# A nanobody against a strand and helix surface of a bacterial cytoplasmic protein

The target, a bacterial cytoplasmic protein, posed a problem of mixed chemistry. Its site placed aromatic and aliphatic side chains, carried on strands and helices, beside charged residues and exposed backbone. A binder had to cover the greasy surface without leaving polar groups buried and unpaired.

Target sequence: MSGHRDPGLDTLLDLDGQMLFVDPEGGHWVKFIVTRVPASPEKPHGLDYSLTLHGPSGERLVGFDNAHPVGRGRRGEPMDHRHRLQTVKPYAYEDAATLLADFWQAVDAVLKERGAL

Starting nanobody (VHH): QVQLVESGGGLVQPGGSLRLSCAASGFIVSKYFMTWVRQAPGKGPEWIADIVGDFSYNRDDSTKGRFTISRDNAKNTLYLQMTSLKPEDTALYYCTAQDPQEGPSLPTEIYRGPGTQVTVSS

The two are predicted to dock like this:
């Protein structure tokens, strides 16, 4: 089954519990929360994850997570979504390497807008 | 105790290649969030690329596709492979390191080395 191969998964799991500054002044930081869970229609990759970017006041600026439904979620569909400021959209999970790359791209975009990068 | 020492810089012609090294001591490179940063005269620091675990990411659009971050865990050394060098790549290049376990709610330090100069000129 092609779904059991997940490039970058070991790296993603090793990030669990980590926080990192992502700008030179140390005003912005990311947090990774990643655990294995039983696979389900809502979590077909078998992961609970929350990847977030925070500003100096601790406010979330970017988030990629699948812990909660967004708006009125449909039963049996994946719960993956991403945040940018107040905007929330569904996210199509492919693999852990793609998730990390997409997250870093979103982080970079926000940091550039804020003049932090 | 923590030390980062960059090497491999120098004068190179446009279109050339260089490999920069960042030798680390006092910590295990594969356990830290490692970056390459450059600073050209009159400009702020530019974060080029980073690596944590087996995931690497190119943060600077102008070097994407030309610069590659990597590391050798056995040598506890970080690398930046640079190709297709341009005059605008002229800068002081240095590596940084962060212990990801210390988070923003605790005292956290960004360690950096003294850097290695790269000059691209015809």
């Amino acid at each position: 089954m092609s779904g059991h191969r997940d490039p970058g998964l070991d790296t993603l799991l090793d990030l669990d519990g980590q926080m990192l500054f992502v700008d030179p002044e140390g005003g912005h930081w990311v947090k990774f929360i990643v655990t294995r869970v039983p696979a389900s229609p809502e979590k077909p990759h078998g992961l609970d994850y929350s990847l977030t970017l925070h500003g100096p006041s601790g406010e979330r600026l970017v988030g990629f997570d699948n812990a909660h439904p967004v708006g009125r979620g449909r039963r049996g569909e994946p719960m993956d979504h991403r945040h940018r400021l107040q905007t929330v959209k569904p996210y199509a999970y492919e693999d852990a390497a793609t998730l990390l790359a997409d997250f870093w791209q979103a982080v970079d975009a926000v940091l550039k807008e804020r003049g932090a990068l | 105790q923590v030390q980062l020492v960059e090497s491999g810089g120098g004068l190179v012609q446009p279109g050339g290649s260089l490999r920069l090294s960042c030798a680390a001591s006092g910590f295990i490179v594969s356990k830290y969030f490692m970056t390459w940063v450059r600073q050209a005269p009159g400009k702020g620091p530019e974060w080029i690329a980073d690596i944590v675990g087996d995931f690497s990411y190119n943060r600077d659009d102008s070097t994407k596709g030309r610069f590659t971050i990597s590391r050798d865990n056995a040598k506890n050394t970080l690398y930046l492979q640079m190709t297709s060098l341009k005059p605008e790549d002229t800068a002081l290049y240095y590596c940084t390191a962060q212990d990801p376990q210390e988070g923003p709610s605790l005292p956290t330090e960004i360690y950096r080395g003294p850097g290695t100069q790269v000059t691209v000129s015809s």

All structures were computed, and every statement about binding is a prediction from a modelled interface, not a measurement. Residues are numbered sequentially along each chain, without an antibody scheme. Each variant was made from the best design so far, called the template, and compared with it.

## CDR2 and CDR3 across the site

The first change was arginine 59 to proline, in CDR2, where the arginine hydrogen-bonded to the backbone of target Val22. Predicted affinity fell sharply. The variant could not be placed reliably on the target. Proline cannot donate that bond and may also have distorted the binder's backbone.

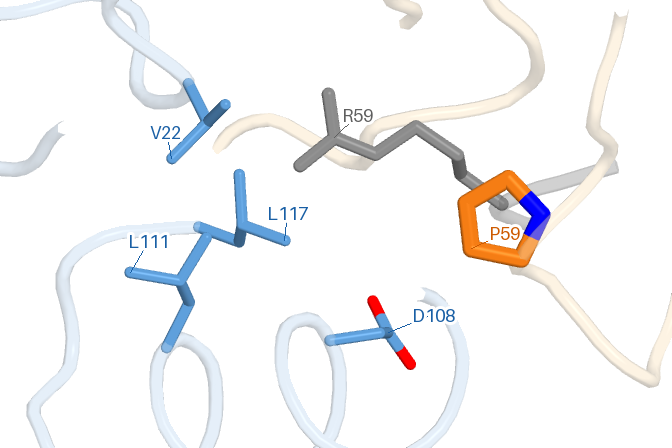
Arginine 59 to proline, with the old side chain in gray, the new one in orange, and target Val22, Asp108, Leu111 and Leu117 in blue. The close-ups each come from a single predicted structure, whose polar contacts are dashed; the text counts only contacts that most of the models share.

Aspartate 54 to histidine altered a CDR2 residue whose backbone hydrogen-bonded to target Thr11. Modelled binding moved neither up nor down, and the template kept aspartate. Histidine only grazed Thr11, which suggested that the original bond contributed little.

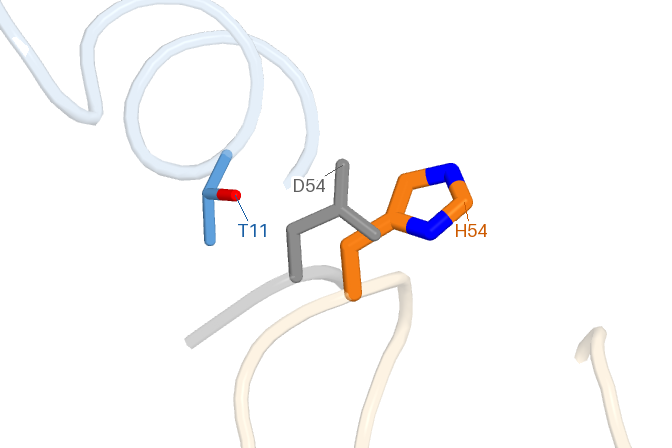
Aspartate 54 to histidine, beside target Thr11.

Glutamine 98 to phenylalanine replaced a CDR3 residue that lay against target Phe21 and hydrogen-bonded to its backbone. The variant was predicted to bind far worse. No dependable pose emerged, plausibly because the ring added bulk while offering the target's strand no polar partner.

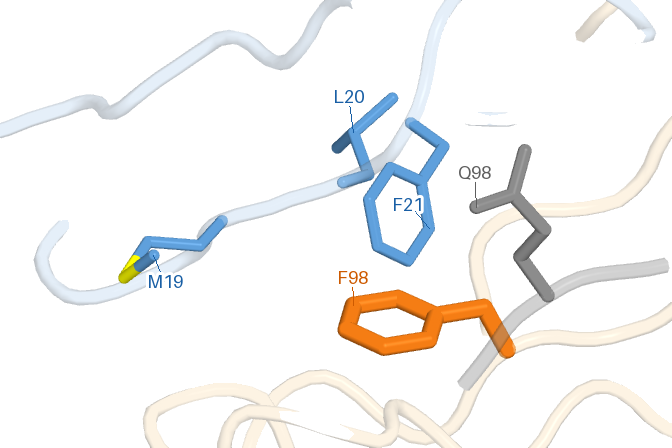
Glutamine 98 to phenylalanine, with target Met19, Leu20 and Phe21.

Arginine 59 to isoleucine put a branched hydrocarbon in place of the donor to target Val22. The change seemed to hurt predicted binding. The pose was uncertain, but a short, nonpolar side chain presumably could not replace arginine's reach or hydrogen bonding.

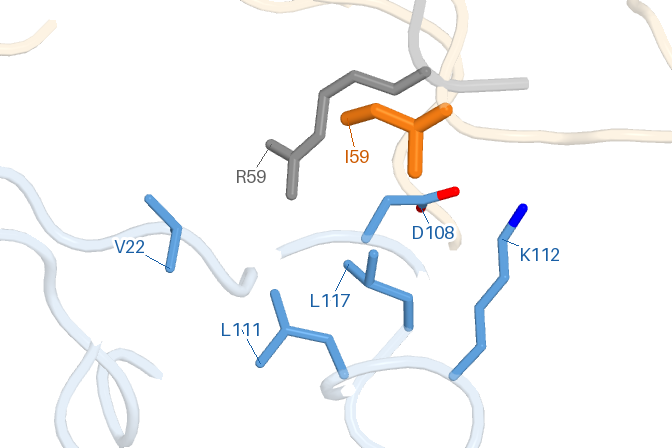
Arginine 59 to isoleucine, with target Val22, Asp108, Leu111 and Lys112.

Tyrosine 57 to arginine exchanged a CDR2 ring that rested on target Trp104 and Gln105 and hydrogen-bonded to the latter's backbone. So changed, the binder was expected to bind about as strongly, and tyrosine stayed. Arginine still touched Trp104 and formed a salt bridge with target Asp108, while binder Val52 and Phe55 lost contact with target Leu15 and Ala101, respectively. Gains and losses may have cancelled.

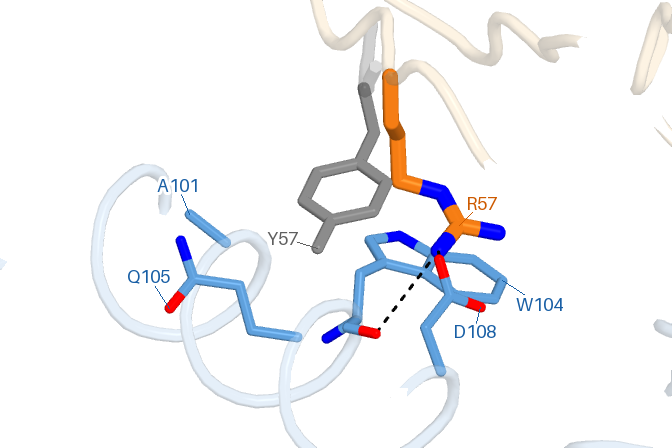
Tyrosine 57 to arginine, with target Ala101, Trp104, Gln105 and Asp108.

Proline 100 to glutamate changed a CDR3 residue that sat against target Gln18 and Leu20. It was predicted to reduce affinity relative to the template. The complex had no well-defined arrangement, and the cost of putting a charge beside that leucine was one possible cause.

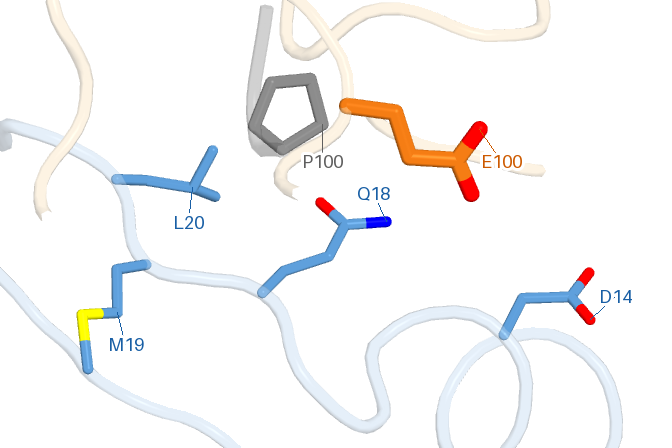
Proline 100 to glutamate, with target Asp14, Gln18, Met19 and Leu20.

Arginine 59 to glutamine offered a neutral amide in place of the group bonded to target Val22. Computed affinity decreased. No trustworthy pose was obtained, and polarity alone appeared insufficient without arginine's length or charge.

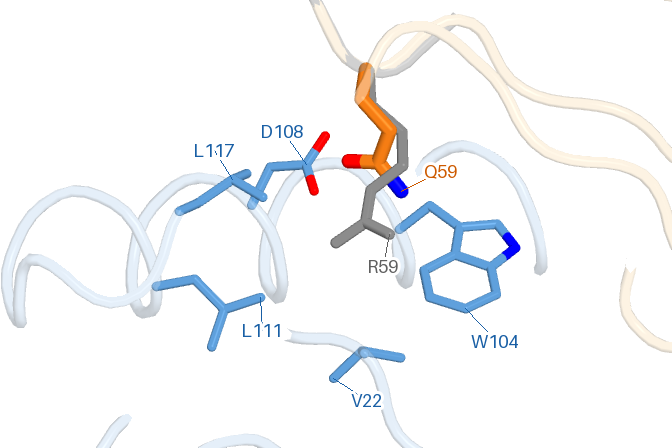
Arginine 59 to glutamine, with the variant laid onto the earlier design's pose near target Val22, Trp104 and Asp108.

Serine 105 to glycine removed a CDR3 side chain that had no consistent contact with the target. Modelled binding moved upward, and this variant became the template. Glycine only brushed target Met19, but binder Pro107 now met target Leu20 and binder Phe55 reached target Ala97. Added backbone freedom may have let the loop settle more closely.

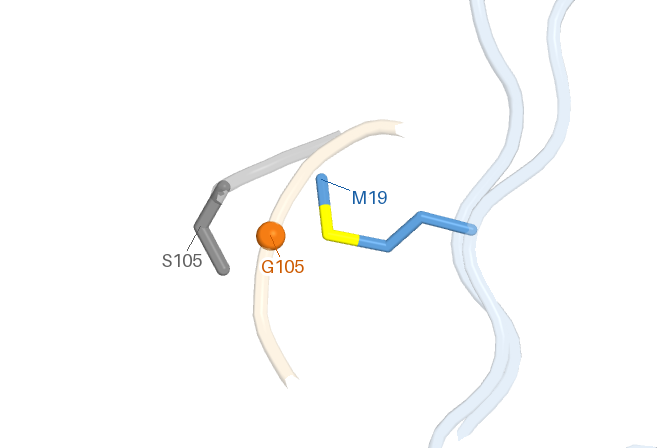
Serine 105 to glycine, with the old binder laid onto the new pose beside target Met19.

## Around target Trp104 and Leu20

Tyrosine 57 to asparagine shortened a residue that now touched target Ala101, Trp104 and Gln105 and bonded to the Gln105 backbone. The variant was predicted to bind worse. Asparagine kept only the Trp104 contact, probably being too small to span that face of the helix.

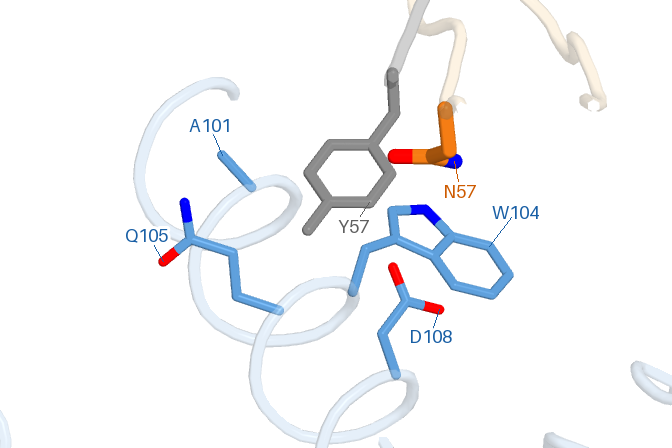
Tyrosine 57 to asparagine, with target Ala101, Trp104, Gln105 and Asp108.

Phenylalanine 33 to leucine trimmed a CDR1 residue that contacted target Leu20 and Trp104. The change seemed to help predicted binding and was carried forward. Leucine touched only Leu20, and binder Phe55 lost target Ala97, but binder Asp50 gained a hydrogen bond to target Trp104. The smaller side chain may have eased crowding around that tryptophan.

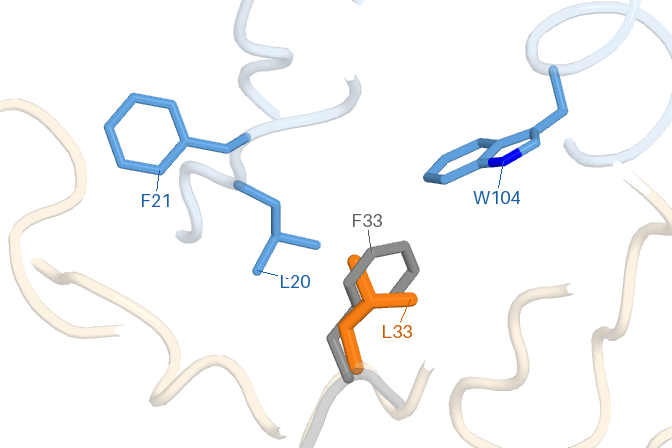
Phenylalanine 33 to leucine, with target Leu20, Phe21 and Trp104.

Tyrosine 57 to tryptophan enlarged the ring lying on target Trp104 and Gln105. With this change the binder was expected to bind just as strongly, and the template was retained. The new ring contacted only Trp104, where its broad face perhaps made up for the loss of Gln105.

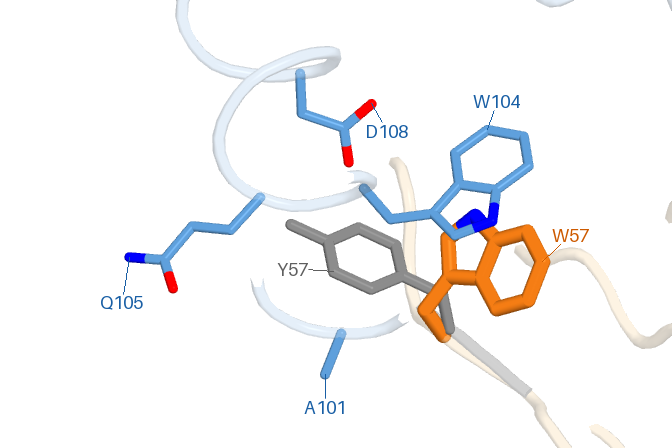
Tyrosine 57 to tryptophan, with target Ala101, Trp104, Gln105 and Asp108.

Proline 100 to leucine replaced a residue that, in this template, touched only target Gln18. It was predicted to enhance affinity and was kept. Leucine reached target Leu15 and Leu20, and its backbone hydrogen-bonded to Gln18. Glutamate had also lifted proline's backbone restraint, in an earlier template, so the hydrophobic side chain was probably an important part of the gain.

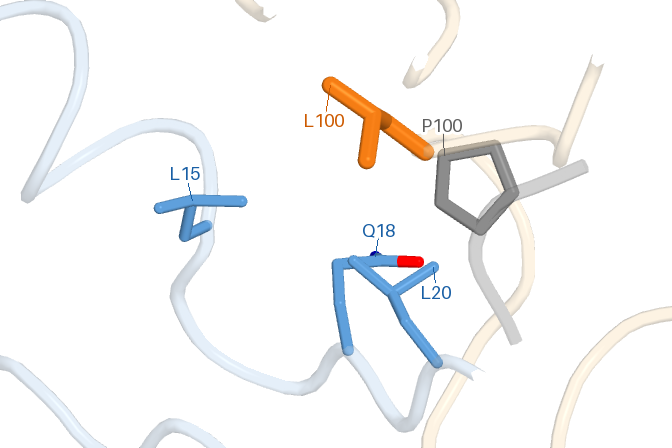
Proline 100 to leucine, with target Leu15, Gln18 and Leu20.

Tyrosine 57 to arginine was repeated on the updated template, where the tyrosine lay on target Trp104 and Gln105 and bonded to the Gln105 backbone. Predicted affinity decreased. Arginine touched Trp104, bonded to its backbone and paired with target Asp108. However, binder Asp50 lost its bond to Trp104, and binder Phe55 shifted from target Ala101 and Trp104 to Gly8, Thr11 and Ala97. The once neutral change now seemed to disturb a better arrangement around the tryptophan.

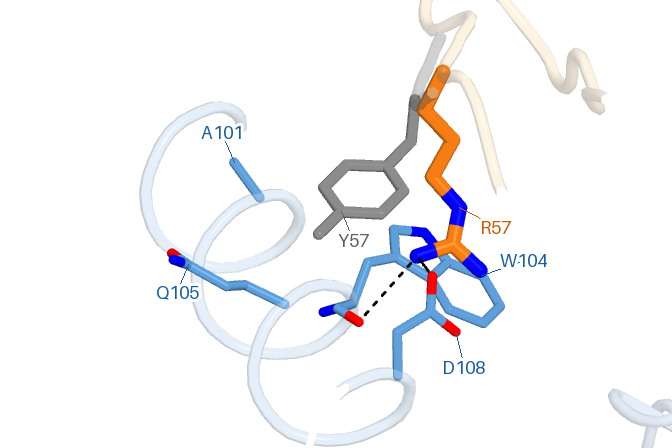
Tyrosine 57 to arginine, near target Ala101, Trp104, Gln105 and Asp108.

Tyrosine 57 to valine put a small branched residue at the same contacts with target Trp104 and Gln105. Modelled binding moved steeply downward. No reliable pose remained, and valine probably lacked the reach and flat surface to cover the helix.

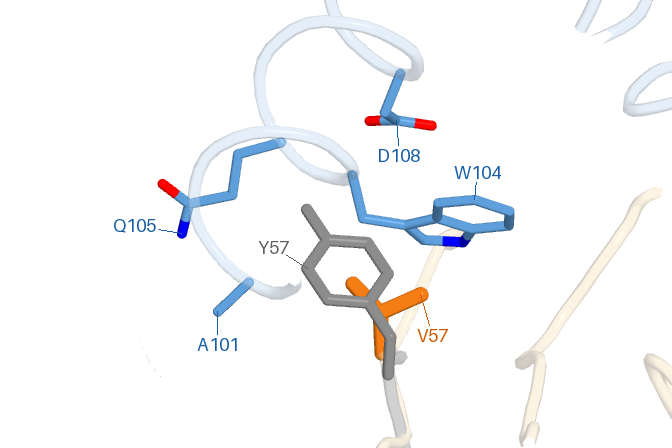
Tyrosine 57 to valine, with target Ala101, Trp104, Gln105 and Asp108.

## The binder's loops along target Thr11 to Phe21

Glutamine 101 to glycine removed a CDR3 side chain that only skimmed target Gln18. The variant was predicted to bind about as well and was not adopted. The glycine backbone hydrogen-bonded to Gln18, a gain possibly offset by a looser loop.

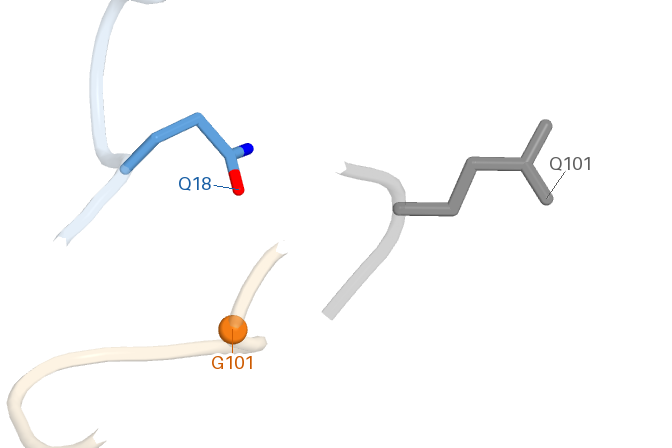
Glutamine 101 to glycine, with the old binder laid onto the new pose beside target Gln18.

Tyrosine 32 to alanine cut back a CDR1 residue with no persistent target contact. The change seemed to help computed binding and entered the template. Alanine made no steady contact either. Binder Leu106 gained target Phe21, while binder Pro107 left target Met19 and binder Tyr57 lost its bond to target Gln105. These shifts did not clearly explain the result.

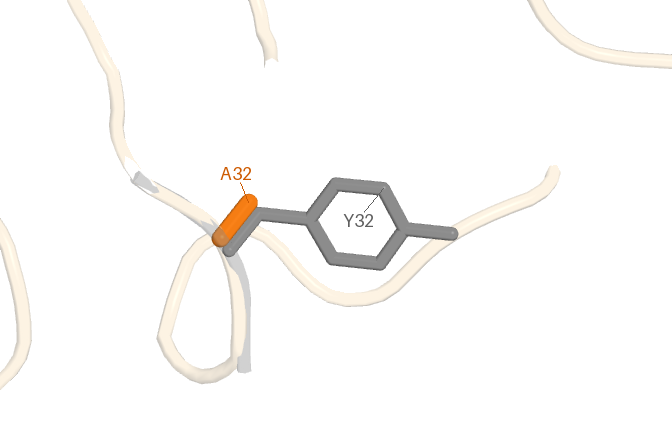
Tyrosine 32 to alanine, with no target residue close enough to be drawn.

Leucine 33 to phenylalanine restored the ring where leucine touched target Leu20. With this reversal the binder was expected to bind less strongly, so leucine stayed. The ring kept Leu20 and regained target Trp104, but binder Arg59 no longer lay against target Asp108. This again fitted the idea of crowding near the tryptophan.

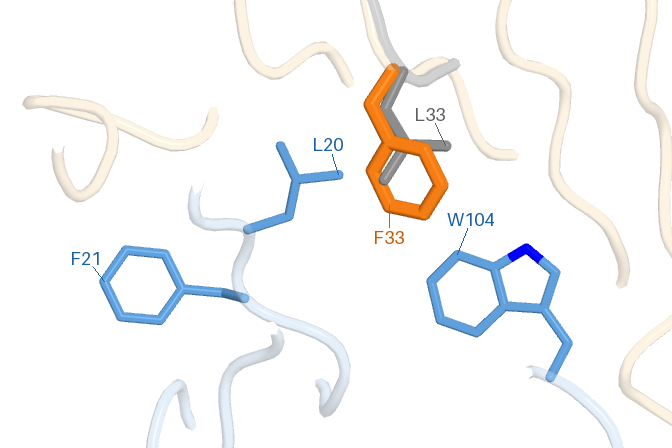
Leucine 33 to phenylalanine, with target Leu20, Phe21 and Trp104.

Glutamine 98 to isoleucine replaced the amide that contacted target Leu20 and Phe21 and bonded to the Phe21 backbone. It was predicted to reduce affinity greatly. Isoleucine kept only Leu20, and binder Arg59, Leu100 and Leu106 lost their packing against target Asp108, Leu20 and Phe21, respectively. Binder Val52 and Pro104 newly touched target Thr11 and Gly17, and binder Tyr57 hydrogen-bonded to target Asp108, without compensating. As with phenylalanine here, losing the bond to the strand was the likely cause.

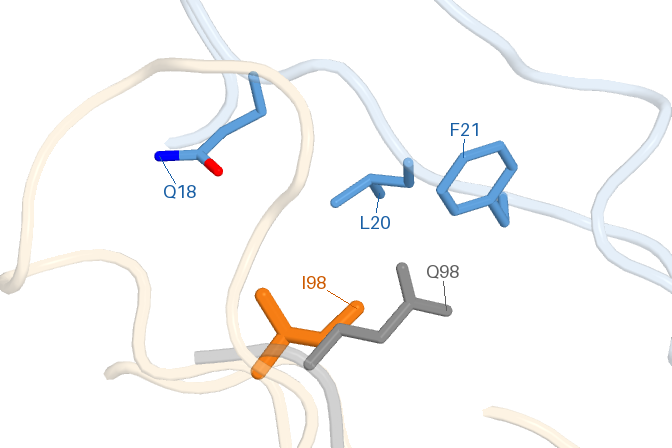
Glutamine 98 to isoleucine, with target Gln18, Leu20 and Phe21.

Glycine 53 to serine added a side chain where CDR2 lightly touched target Thr11. Predicted affinity decreased, and glycine stayed. Serine pressed against Thr11 and hydrogen-bonded to it, so the contacts did not explain the loss. The loop may have needed a conformation easier for glycine.

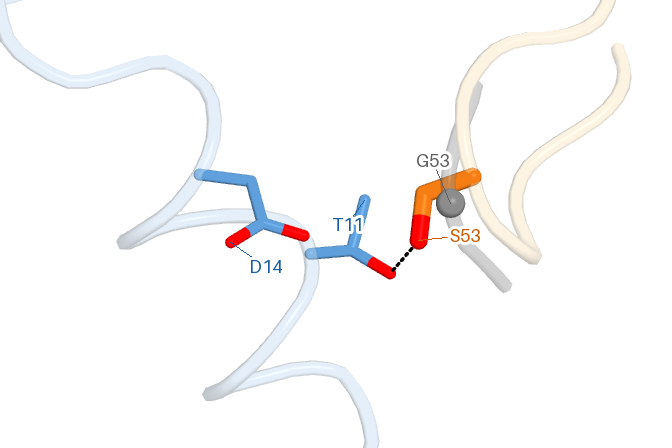
Glycine 53 to serine, with target Thr11 and Asp14.

## The whole interface

The best design combined serine 105 to glycine, phenylalanine 33 to leucine, proline 100 to leucine and tyrosine 32 to alanine. It was predicted to bind far better than the start, with a confidently modelled interface.

Final sequence: QVQLVESGGGLVQPGGSLRLSCAASGFIVSKALMTWVRQAPGKGPEWIADIVGDFSYNRDDSTKGRFTISRDNAKNTLYLQMTSLKPEDTALYYCTAQDLQEGPGLPTEIYRGPGTQVTVSS

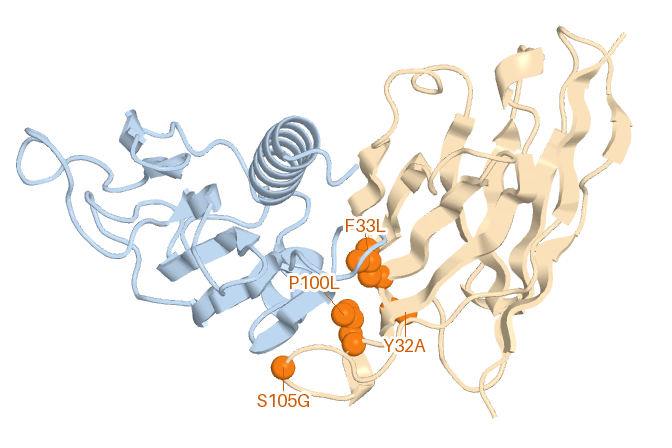
The final complex, with the target in pale blue, the binder in pale orange and the side chains that differ from the start as orange spheres.

The predictions favored a binder with two polar anchors on the target's backbone: Gln98, bonded to target Phe21, and Arg59, bonded to target Val22 and, in the final design, salt-bridged to target Asp108. Every replacement tried at either position fared worse. Against target Trp104 they favored a large aromatic at binder position 57, either tyrosine or tryptophan, with arginine tolerated only in the starting template. Beside target Leu20 they favored leucine at binder positions 33 and 100. Small residues suited positions with little direct contact, namely alanine at 32 and glycine at 53 and 105, although glycine at 101 brought no gain.

Other modelled contacts were never varied. Binder Phe55 and Asp50 met target Trp104, binder Leu106, Pro107 and Ile110 surrounded target Phe21, framework Pro45 and Trp47 covered target Pro24, and binder Asp61 paired with target Lys112.

The predictions argued against hydrophobic replacements for the binder's anchors, short side chains at 57, a negative charge at 100 and phenylalanine's bulk at 33. They also did not reliably reward an extra hydrogen bond or salt bridge, which had to be weighed against what shifted elsewhere in the interface.